Q: The target is a PNPLA domain-containing protein from Verrucomicrobiales, possibly just one domain of it.

Target sequence: MKNPPRIAISLGASFMGYATHAGFMARLHALGVRPVAVAGSSAGAITAGLYAAGLETDAIRQAVLSPRLYLSFASRTKWVWHQFVEVFRHLHPGFLNPIGAIGHFESLVGRRGIESLTQPRLMIAMSDLSRHETLFATQGPLARAMAASCCVPMLFSPLEFDGRHCTDGGVAHELPVDPWLADAGIDHLILHRITQPAGKPPLLLPGKLAATIAASHEFMGRQILADRMTLARLHGKKISVATTTHPRPSPLFPGRLKSGYALGEATAQQLFDEELAALL

Starting minibinder: MSDEERERRYRRRMRRLAKIALRIFKGILKALIKKVNGSNPEIDDEMEQNIELIDMLLEILDEDGDVEFDINGILVIVVMLAFDVAGKIKRVFR

Predicted starting complex, target first:
Amino acid sequence: MKNPPRIAISLGASFMGYATHAGFMARLHALGVRPVAVAGSSAGAITAGLYAAGLETDAIRQAVLSPRLYLSFASRTKWVWHQFVEVFRHLHPGFLNPIGAIGHFESLVGRRGIESLTQPRLMIAMSDLSRHETLFATQGPLARAMAASCCVPMLFSPLEFDGRHCTDGGVAHELPVDPWLADAGIDHLILHRITQPAGKPPLLLPGKLAATIAASHEFMGRQILADRMTLARLHGKKISVATTTHPRPSPLFPGRLKSGYALGEATAQQLFDEELAALL
Amino acid sequence: MSDEERERRYRRRMRRLAKIALRIFKGILKALIKKVNGSNPEIDDEMEQNIELIDMLLEILDEDGDVEFDINGILVIVVMLAFDVAGKIKRVFR
């Protein structure tokens, strides 16, 4: 029978965390880890999509370190100048049109469907707020799903996917795993979570009220994760959480993407040494 | 003048203005780095990263045939950078 565990890797939602996830995946791949499935929410969906599409490690690295990636999320916003001045000065809810990101991702992964990816399989999480449901997308246009999973409420307009108006997957599922819980083809869930250093205020959320709202969302997200870890164990799955603590990335500081990539690599190396080397 | 010509003229003008602004910001940042002279490694590192970003954006703007036809994404970053540079001036001369 199959001796090595069949691994599924879930990459967590984190603002501009796609380079940190890329470092994590690159190091595991170089160490010989070959998951049967990958998944992601938001920035995790970007890296999961690039990896599952079969891009070489260097191509993924170049894509996640390039400013073209985050520029694409604003490139088609027709009223960007006026809206960005208003949003930047007043911190108003998002008015960015992310449709340009679809074209950018198409240039990287082509126009293929998610269902064409089998080694590994891919799952991208999105939130349908009108139906109060999470969509765990396993079919449909890959590039569109990658972009739709990153549509953070208030910052970006929702994108249509599969007849739904979809927002960021991290709204309810920072680390998507649910369809894998009953999957007999998966033995071991690896969750790569990205967190901020303690004591840092949320980006662009000034004031004590904004901090309280952010803390409440973080608290609920932690409870959801803890419940998923329990459910995974009840289904007989081994579950490992690898956490990378990373200073908040910024489009103004490209070095933080580079350092994030290196931190993700270190997290992967530590996970491998502690949990995977003896099994592989 | 057609809408297409108006948009093309707008992009060409904005590209030129963005390049000028980015070069000015780079010059300001270089002067600030010399003023700090290693005395504040954190702000020094941030300014060097801003310069690296400016160089990347200037390279993108020089790729005329491959540049996204809507310049507005780069203009957003230029505006954010303007505010960040202004803040750096205040931190250095405070």

A: All the structures and binding outcomes here come from computation, not from measurement.

Q: The first variant changes the binder's E to V at position 52 and D to N at position 66. How does it fare?

A: It ranks lower than the starting design. E52, in the binder's second helix, lies against the target's P254 and forms a salt bridge with its K258. Valine is uncharged and only grazes P254. Position 66 has no stable contact in either form, so the lost bridge is a plausible cause, though the mutations are not separated.

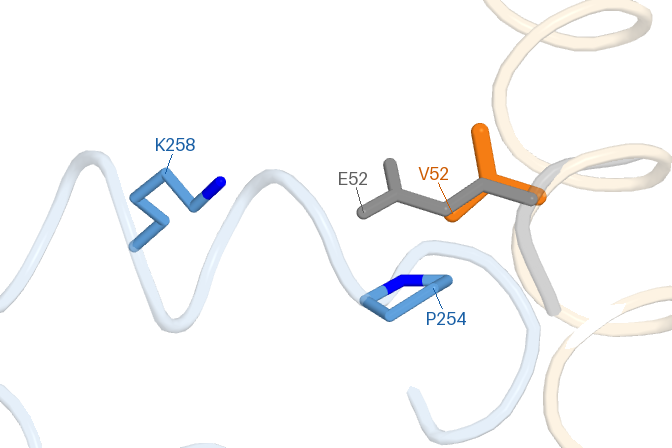
E to V at binder position 52 near the target's P254 and K258, with the old side chain gray, the new one orange and target residues blue. In every panel, a dashed line is a polar contact in that particular model; the description keeps to bonds found in a majority of the models.

Q: What about L to W at position 57, also in the second helix?

A: That comes out far behind the start in the prediction. The leucine only brushes the target's L71, and with tryptophan the binder has no reliable placement. There may be too little room for so large a ring.

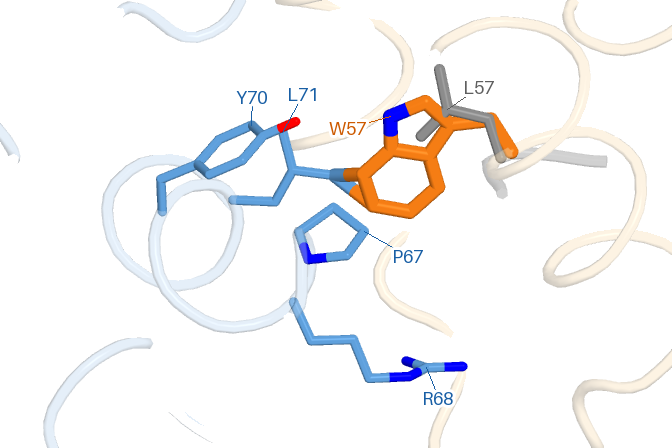
L to W at binder position 57, with the target's P67, R68, Y70 and L71.

Q: And F to W at position 83, in the third helix?

A: It ranks about level with the start, which stays the best design so far. F83 rests against the target's F88, while tryptophan makes no lasting contact. That aromatic pairing seems to contribute little.

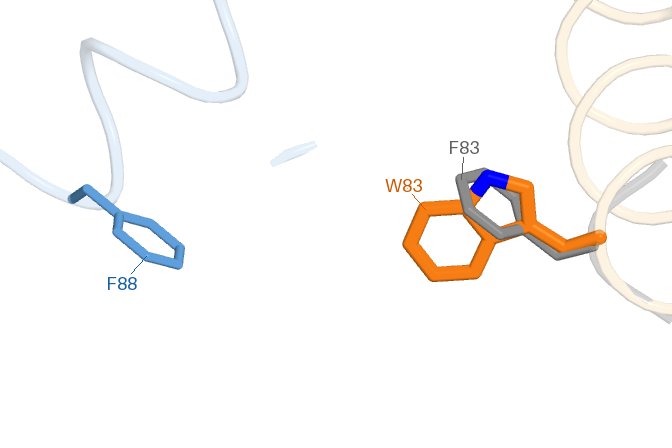
F to W at binder position 83, beside the target's F88.

Q: Suppose K becomes A at position 34 and D becomes E at position 84.

A: The pair is expected to enhance affinity, and both mutations are carried forward. Position 34, in the first helix, has no consistent contact before or after. Position 84, in the third, meets the target's L252 with either acid. Glutamate reaches farther, and both new residues are good helix formers, but the contacts don't explain the gain or show which mutation supplies it.

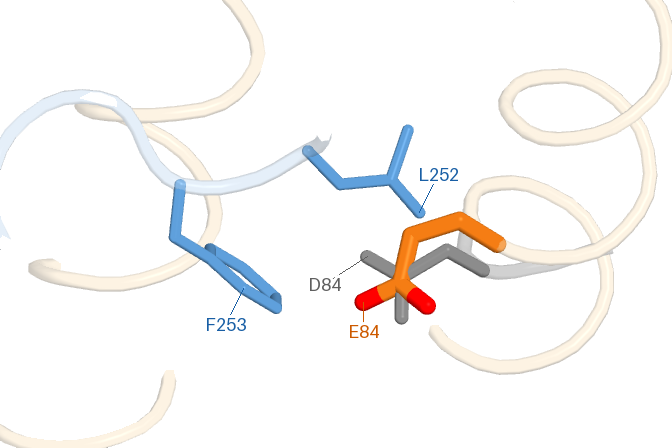
D to E at binder position 84, with the target's L252 and F253.

Q: On that new design, what does D to F at position 70 do?

A: It scores above its parent and becomes the best design so far. In the parent, D70 of the third helix hardly reaches the target's R68. Phenylalanine lies against R68, L71 and S72, and the binder's neighboring F69 gains contacts with the target's G100 and H104. A broad ring probably covers the leucine and the arginine's hydrocarbon stem better than a short acid can.

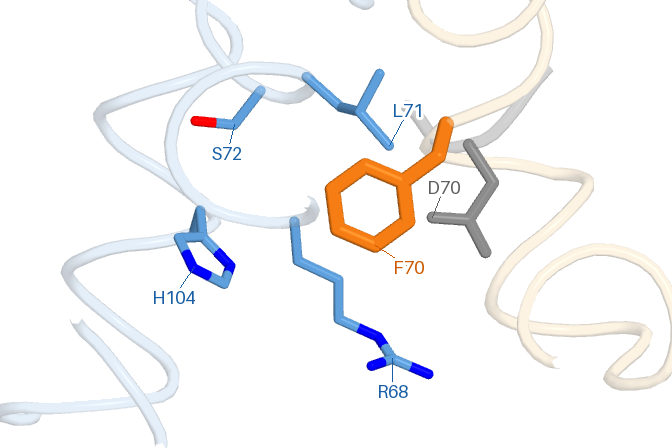
D to F at binder position 70, with the target's R68, L71, S72 and H104.

Q: How do L to F at position 53 and F to R at position 69 fare together?

A: They rank far below the best design so far. L53, in the second helix, nestles against the target's L252 and P254, while the binder's F69 covers the target's S72, S75, G100 and H104. The variant has no dependable binding geometry. Crowding at 53 or trading a ring for a charge at 69 could each be responsible.

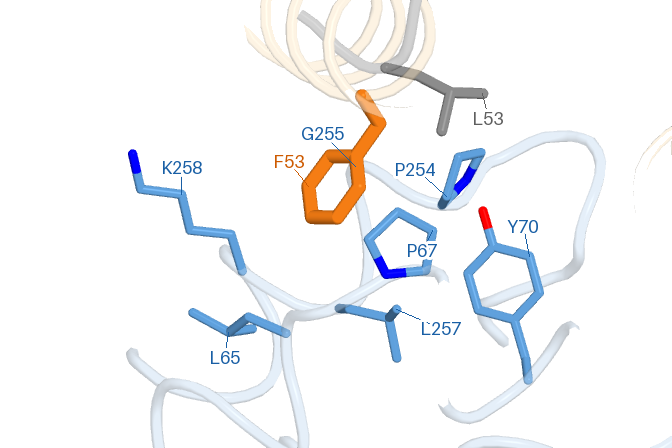
L to F at binder position 53, with target residues including P67, Y70 and P254.

Q: What follows from M to G at position 56 with F to W at position 69?

A: This combination is expected to reduce affinity. M56, in the second helix, sits against the target's P67 and P254, and glycine gives up both contacts. W69 meets the target's R76 instead of the patch F69 occupies. Either loss could matter, and glycine may also loosen the helix.

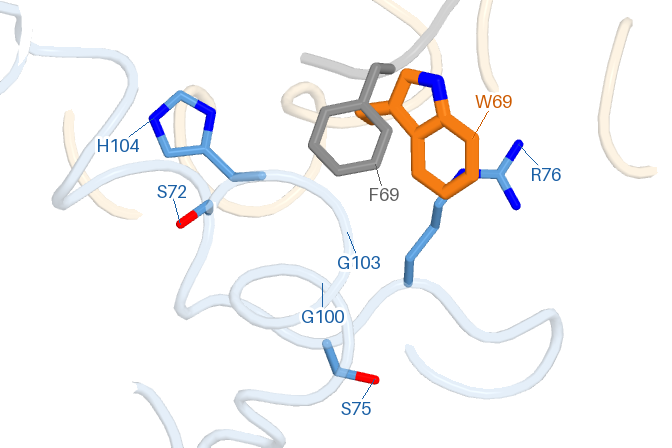
F to W at binder position 69, with the target's S72, S75, R76, G100, G103 and H104.

Q: What happens with F to Y at position 70?

A: The predicted ranking is essentially unchanged, and phenylalanine stays. Tyrosine keeps the contacts with the target's R68, L71 and S72 and adds a hydrogen bond to its H104. The shared ring appears to be what counts, with the hydroxyl perhaps just exchanging a water partner for the histidine.

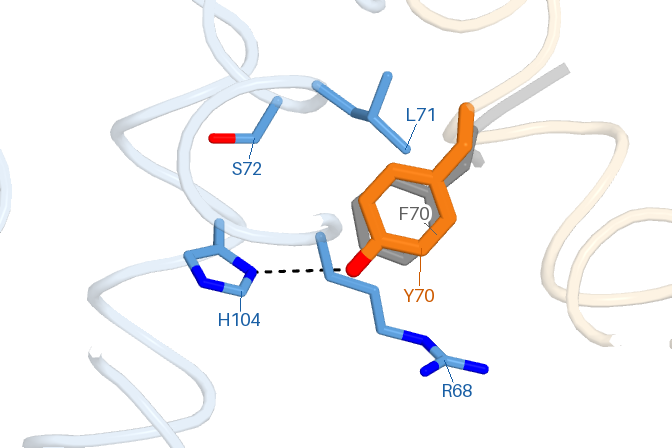
F to Y at binder position 70, with the target's R68, L71, S72 and H104.

Q: Take L to K at position 53 with N to T at position 72.

A: That variant falls far behind in the prediction. L53 has nonpolar partners in the target's L252 and P254, while N72, in the third helix, only skims the target's A74, S75, T77 and K78. After the changes, the binder cannot be placed with confidence. Burying lysine's charge is a likely problem, but threonine may contribute.

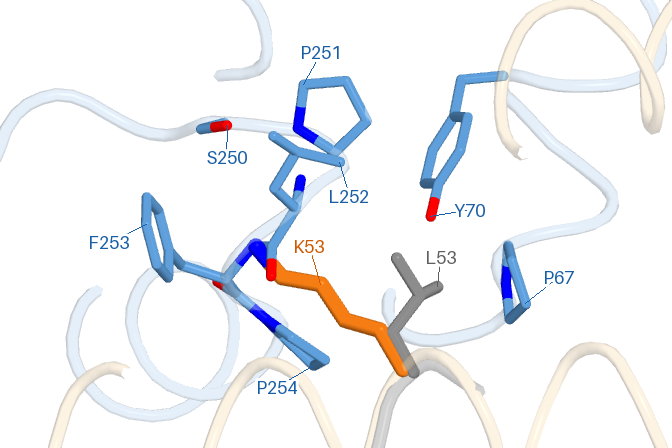
L to K at binder position 53, laid onto the earlier design's pose, with target residues including P251, L252 and P254.

Q: And F to Y at position 69 with I to P at position 77?

A: The result scores far below the best design so far. The binder's F69 normally lies over the patch around the target's G100 and H104, and its I77 against the target's Y70 and P251. No convincing complex emerges for the variant. Proline could disrupt the third helix, since it cannot donate a backbone hydrogen bond, so tyrosine cannot be judged separately.

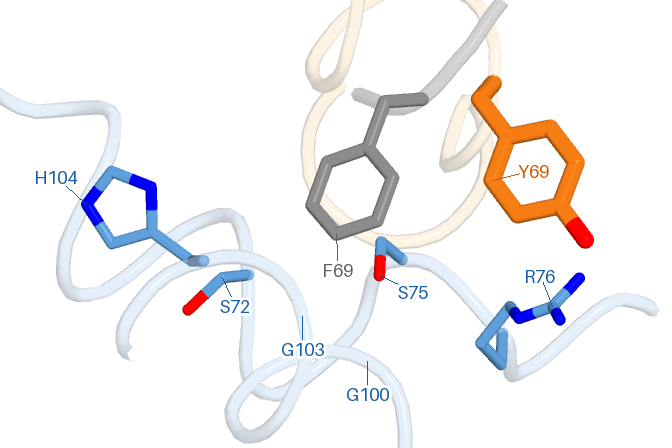
F to Y at binder position 69, laid onto the earlier design's pose, with target residues including S72, S75, G100 and H104.

Q: How does E to V at position 84 compare?

A: It ranks lower. Glutamate rests against the target's L252, which the shorter valine scarcely reaches. Being nonpolar is apparently not enough, and valine's branching near the backbone may suit this helical position poorly.

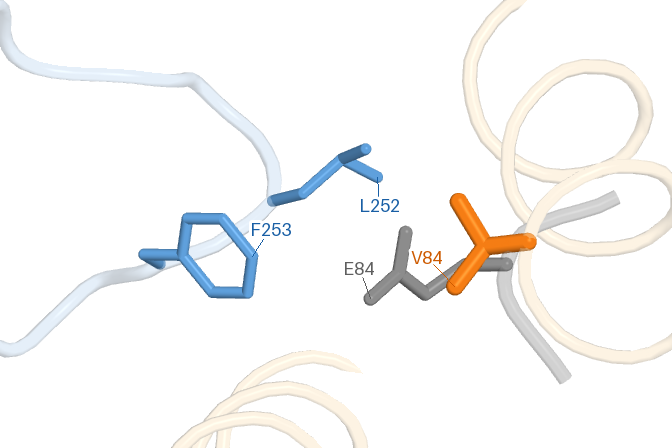
E to V at binder position 84, with the target's L252 and F253.

Q: What about L to V at position 53?

A: The two come out about even in the prediction, so leucine remains. Valine retains the contacts with the target's L252 and P254. Elsewhere, the binder's L57 settles against the target's L71, and its N72 hydrogen bonds to the backbone of the target's S75, with no net benefit. A smaller nonpolar side chain seems acceptable here.

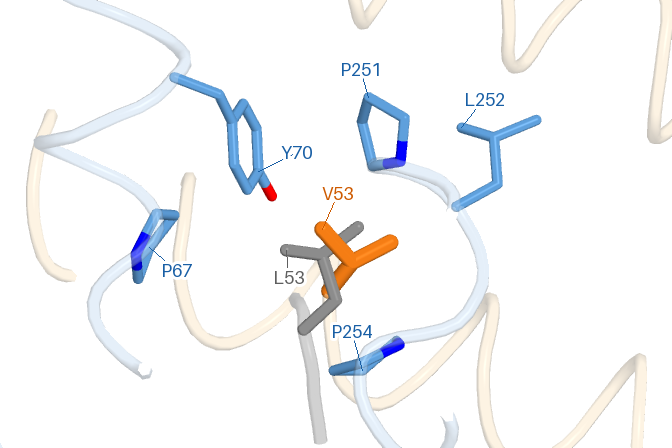
L to V at binder position 53, with the target's P67, Y70, P251, L252 and P254.

Q: Does M to L at position 80 change anything?

A: It scores about the same and is not kept. Both side chains reach from the third helix to the target's L252, which suggests that either medium-sized hydrophobic residue serves.

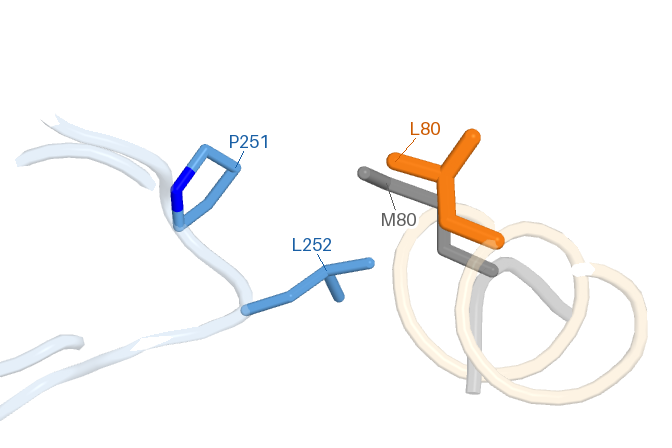
M to L at binder position 80, with the target's P251 and L252.

Q: Now consider E to K at position 46 with I to F at position 74.

A: A large drop in affinity is predicted. E46, in the second helix, leans on the target's F253, and I74, in the third, on its L71. With both replaced, the binder's position becomes uncertain. Lysine might be repelled by the target's nearby R256, or phenylalanine might crowd L71, but neither effect is isolated.

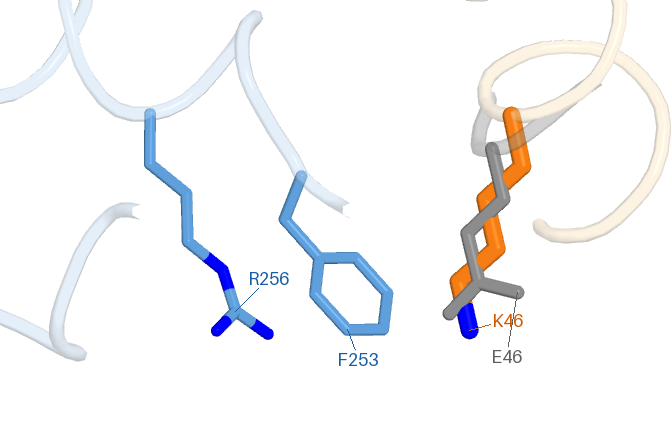
E to K at binder position 46, with the target's F253 and R256.

Q: Where does Q to K at position 49 with E to L at position 84 land?

A: It ranks far lower. Q49, in the second helix, touches the target's F253 and G255 and hydrogen bonds to the G255 backbone. Lysine keeps only F253, while L84 makes just glancing contact with the target's L252.

The changes spread along the second helix: E46 loses the target's F253, N50 its hydrogen bond to the L252 backbone, and E52 its contact with P254. The binder's L57, F70 and N72 gain contacts with the target's L71, H104 and S75, respectively. Those apparently cannot offset the looser hold around L252, though the mutations' separate shares are unknown.

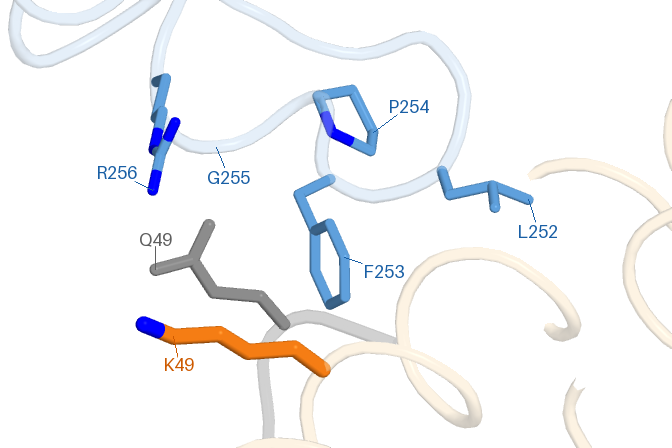
Q to K at binder position 49, with the target's L252, F253, P254, G255 and R256.

Q: What does L to D at position 53 do by itself?

A: It comes out far behind in the prediction. Leucine's fit against the target's L252 and P254 gives way to no trustworthy arrangement. Aspartate would probably have to shed water against a nonpolar surface. That reading fits the tolerated valine and the poorly ranked lysine variant, while the phenylalanine variant may reflect a size limit.

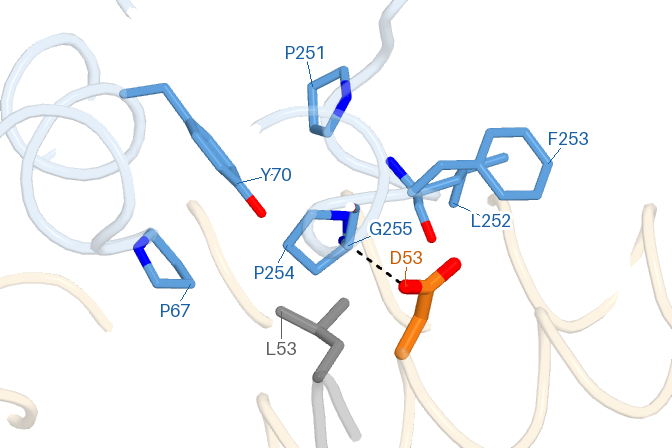
L to D at binder position 53, with target residues including P251, L252, F253 and P254.

Q: And G to A at position 73, in the third helix?

A: It ranks about equally, and glycine is retained. Glycine lightly touches the target's L71, A74 and S75. Alanine's methyl group fits against L71 and A74, but the binder's F69 loses the target's H104, so gain and loss may cancel.

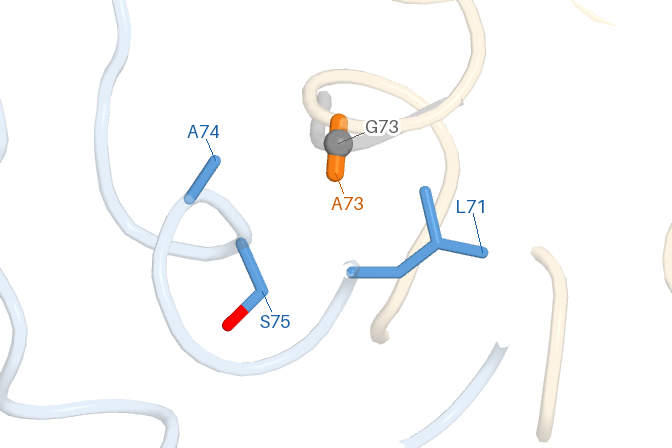
G to A at binder position 73, with the target's L71, A74 and S75.

Q: Which design is best overall?

A: The one with K to A at position 34, D to E at position 84 and D to F at position 70. It ranks far above the start, and its interface is predicted with confidence.

Final sequence: MSDEERERRYRRRMRRLAKIALRIFKGILKALIAKVNGSNPEIDDEMEQNIELIDMLLEILDEDGDVEFFINGILVIVVMLAFEVAGKIKRVFR

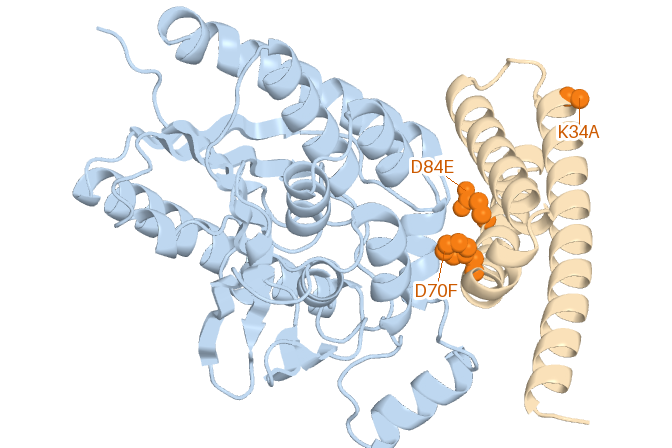
The whole final complex, with the target pale blue, the binder pale orange and side chains that differ from the start as orange spheres.

Q: What does this target want from a binder?

A: The predictions favor second and third helices that cover two target regions. At the target's P67 to S75, they favor an aromatic ring, F or Y, at binder position 70, the only mutation that improves the ranking by itself. The binder's F69, I74, M56 and I60 add nonpolar cover in and around that region, though none is varied alone.

Around the target's P251 to G255, they favor a compact hydrophobic residue, L or V, at binder position 53, M or L at 80, and glutamate over valine at 84. The binder's I77 and L81 add packing, Q49 and N50 hydrogen bond to the target's backbone, and E52 pairs with its K258. The final model also has salt bridges from the binder's D66 to the target's R68 and from its E7 to the target's K78.

The clearest things to avoid are aspartate at binder position 53 and tryptophan at 57. Paired mutations also caution against lysine at 46, 49 or 53, bulky rings at 53 or 74, replacing F69, and glycine at 56 or proline at 77. Extra contacts alone do not ensure a higher predicted rank.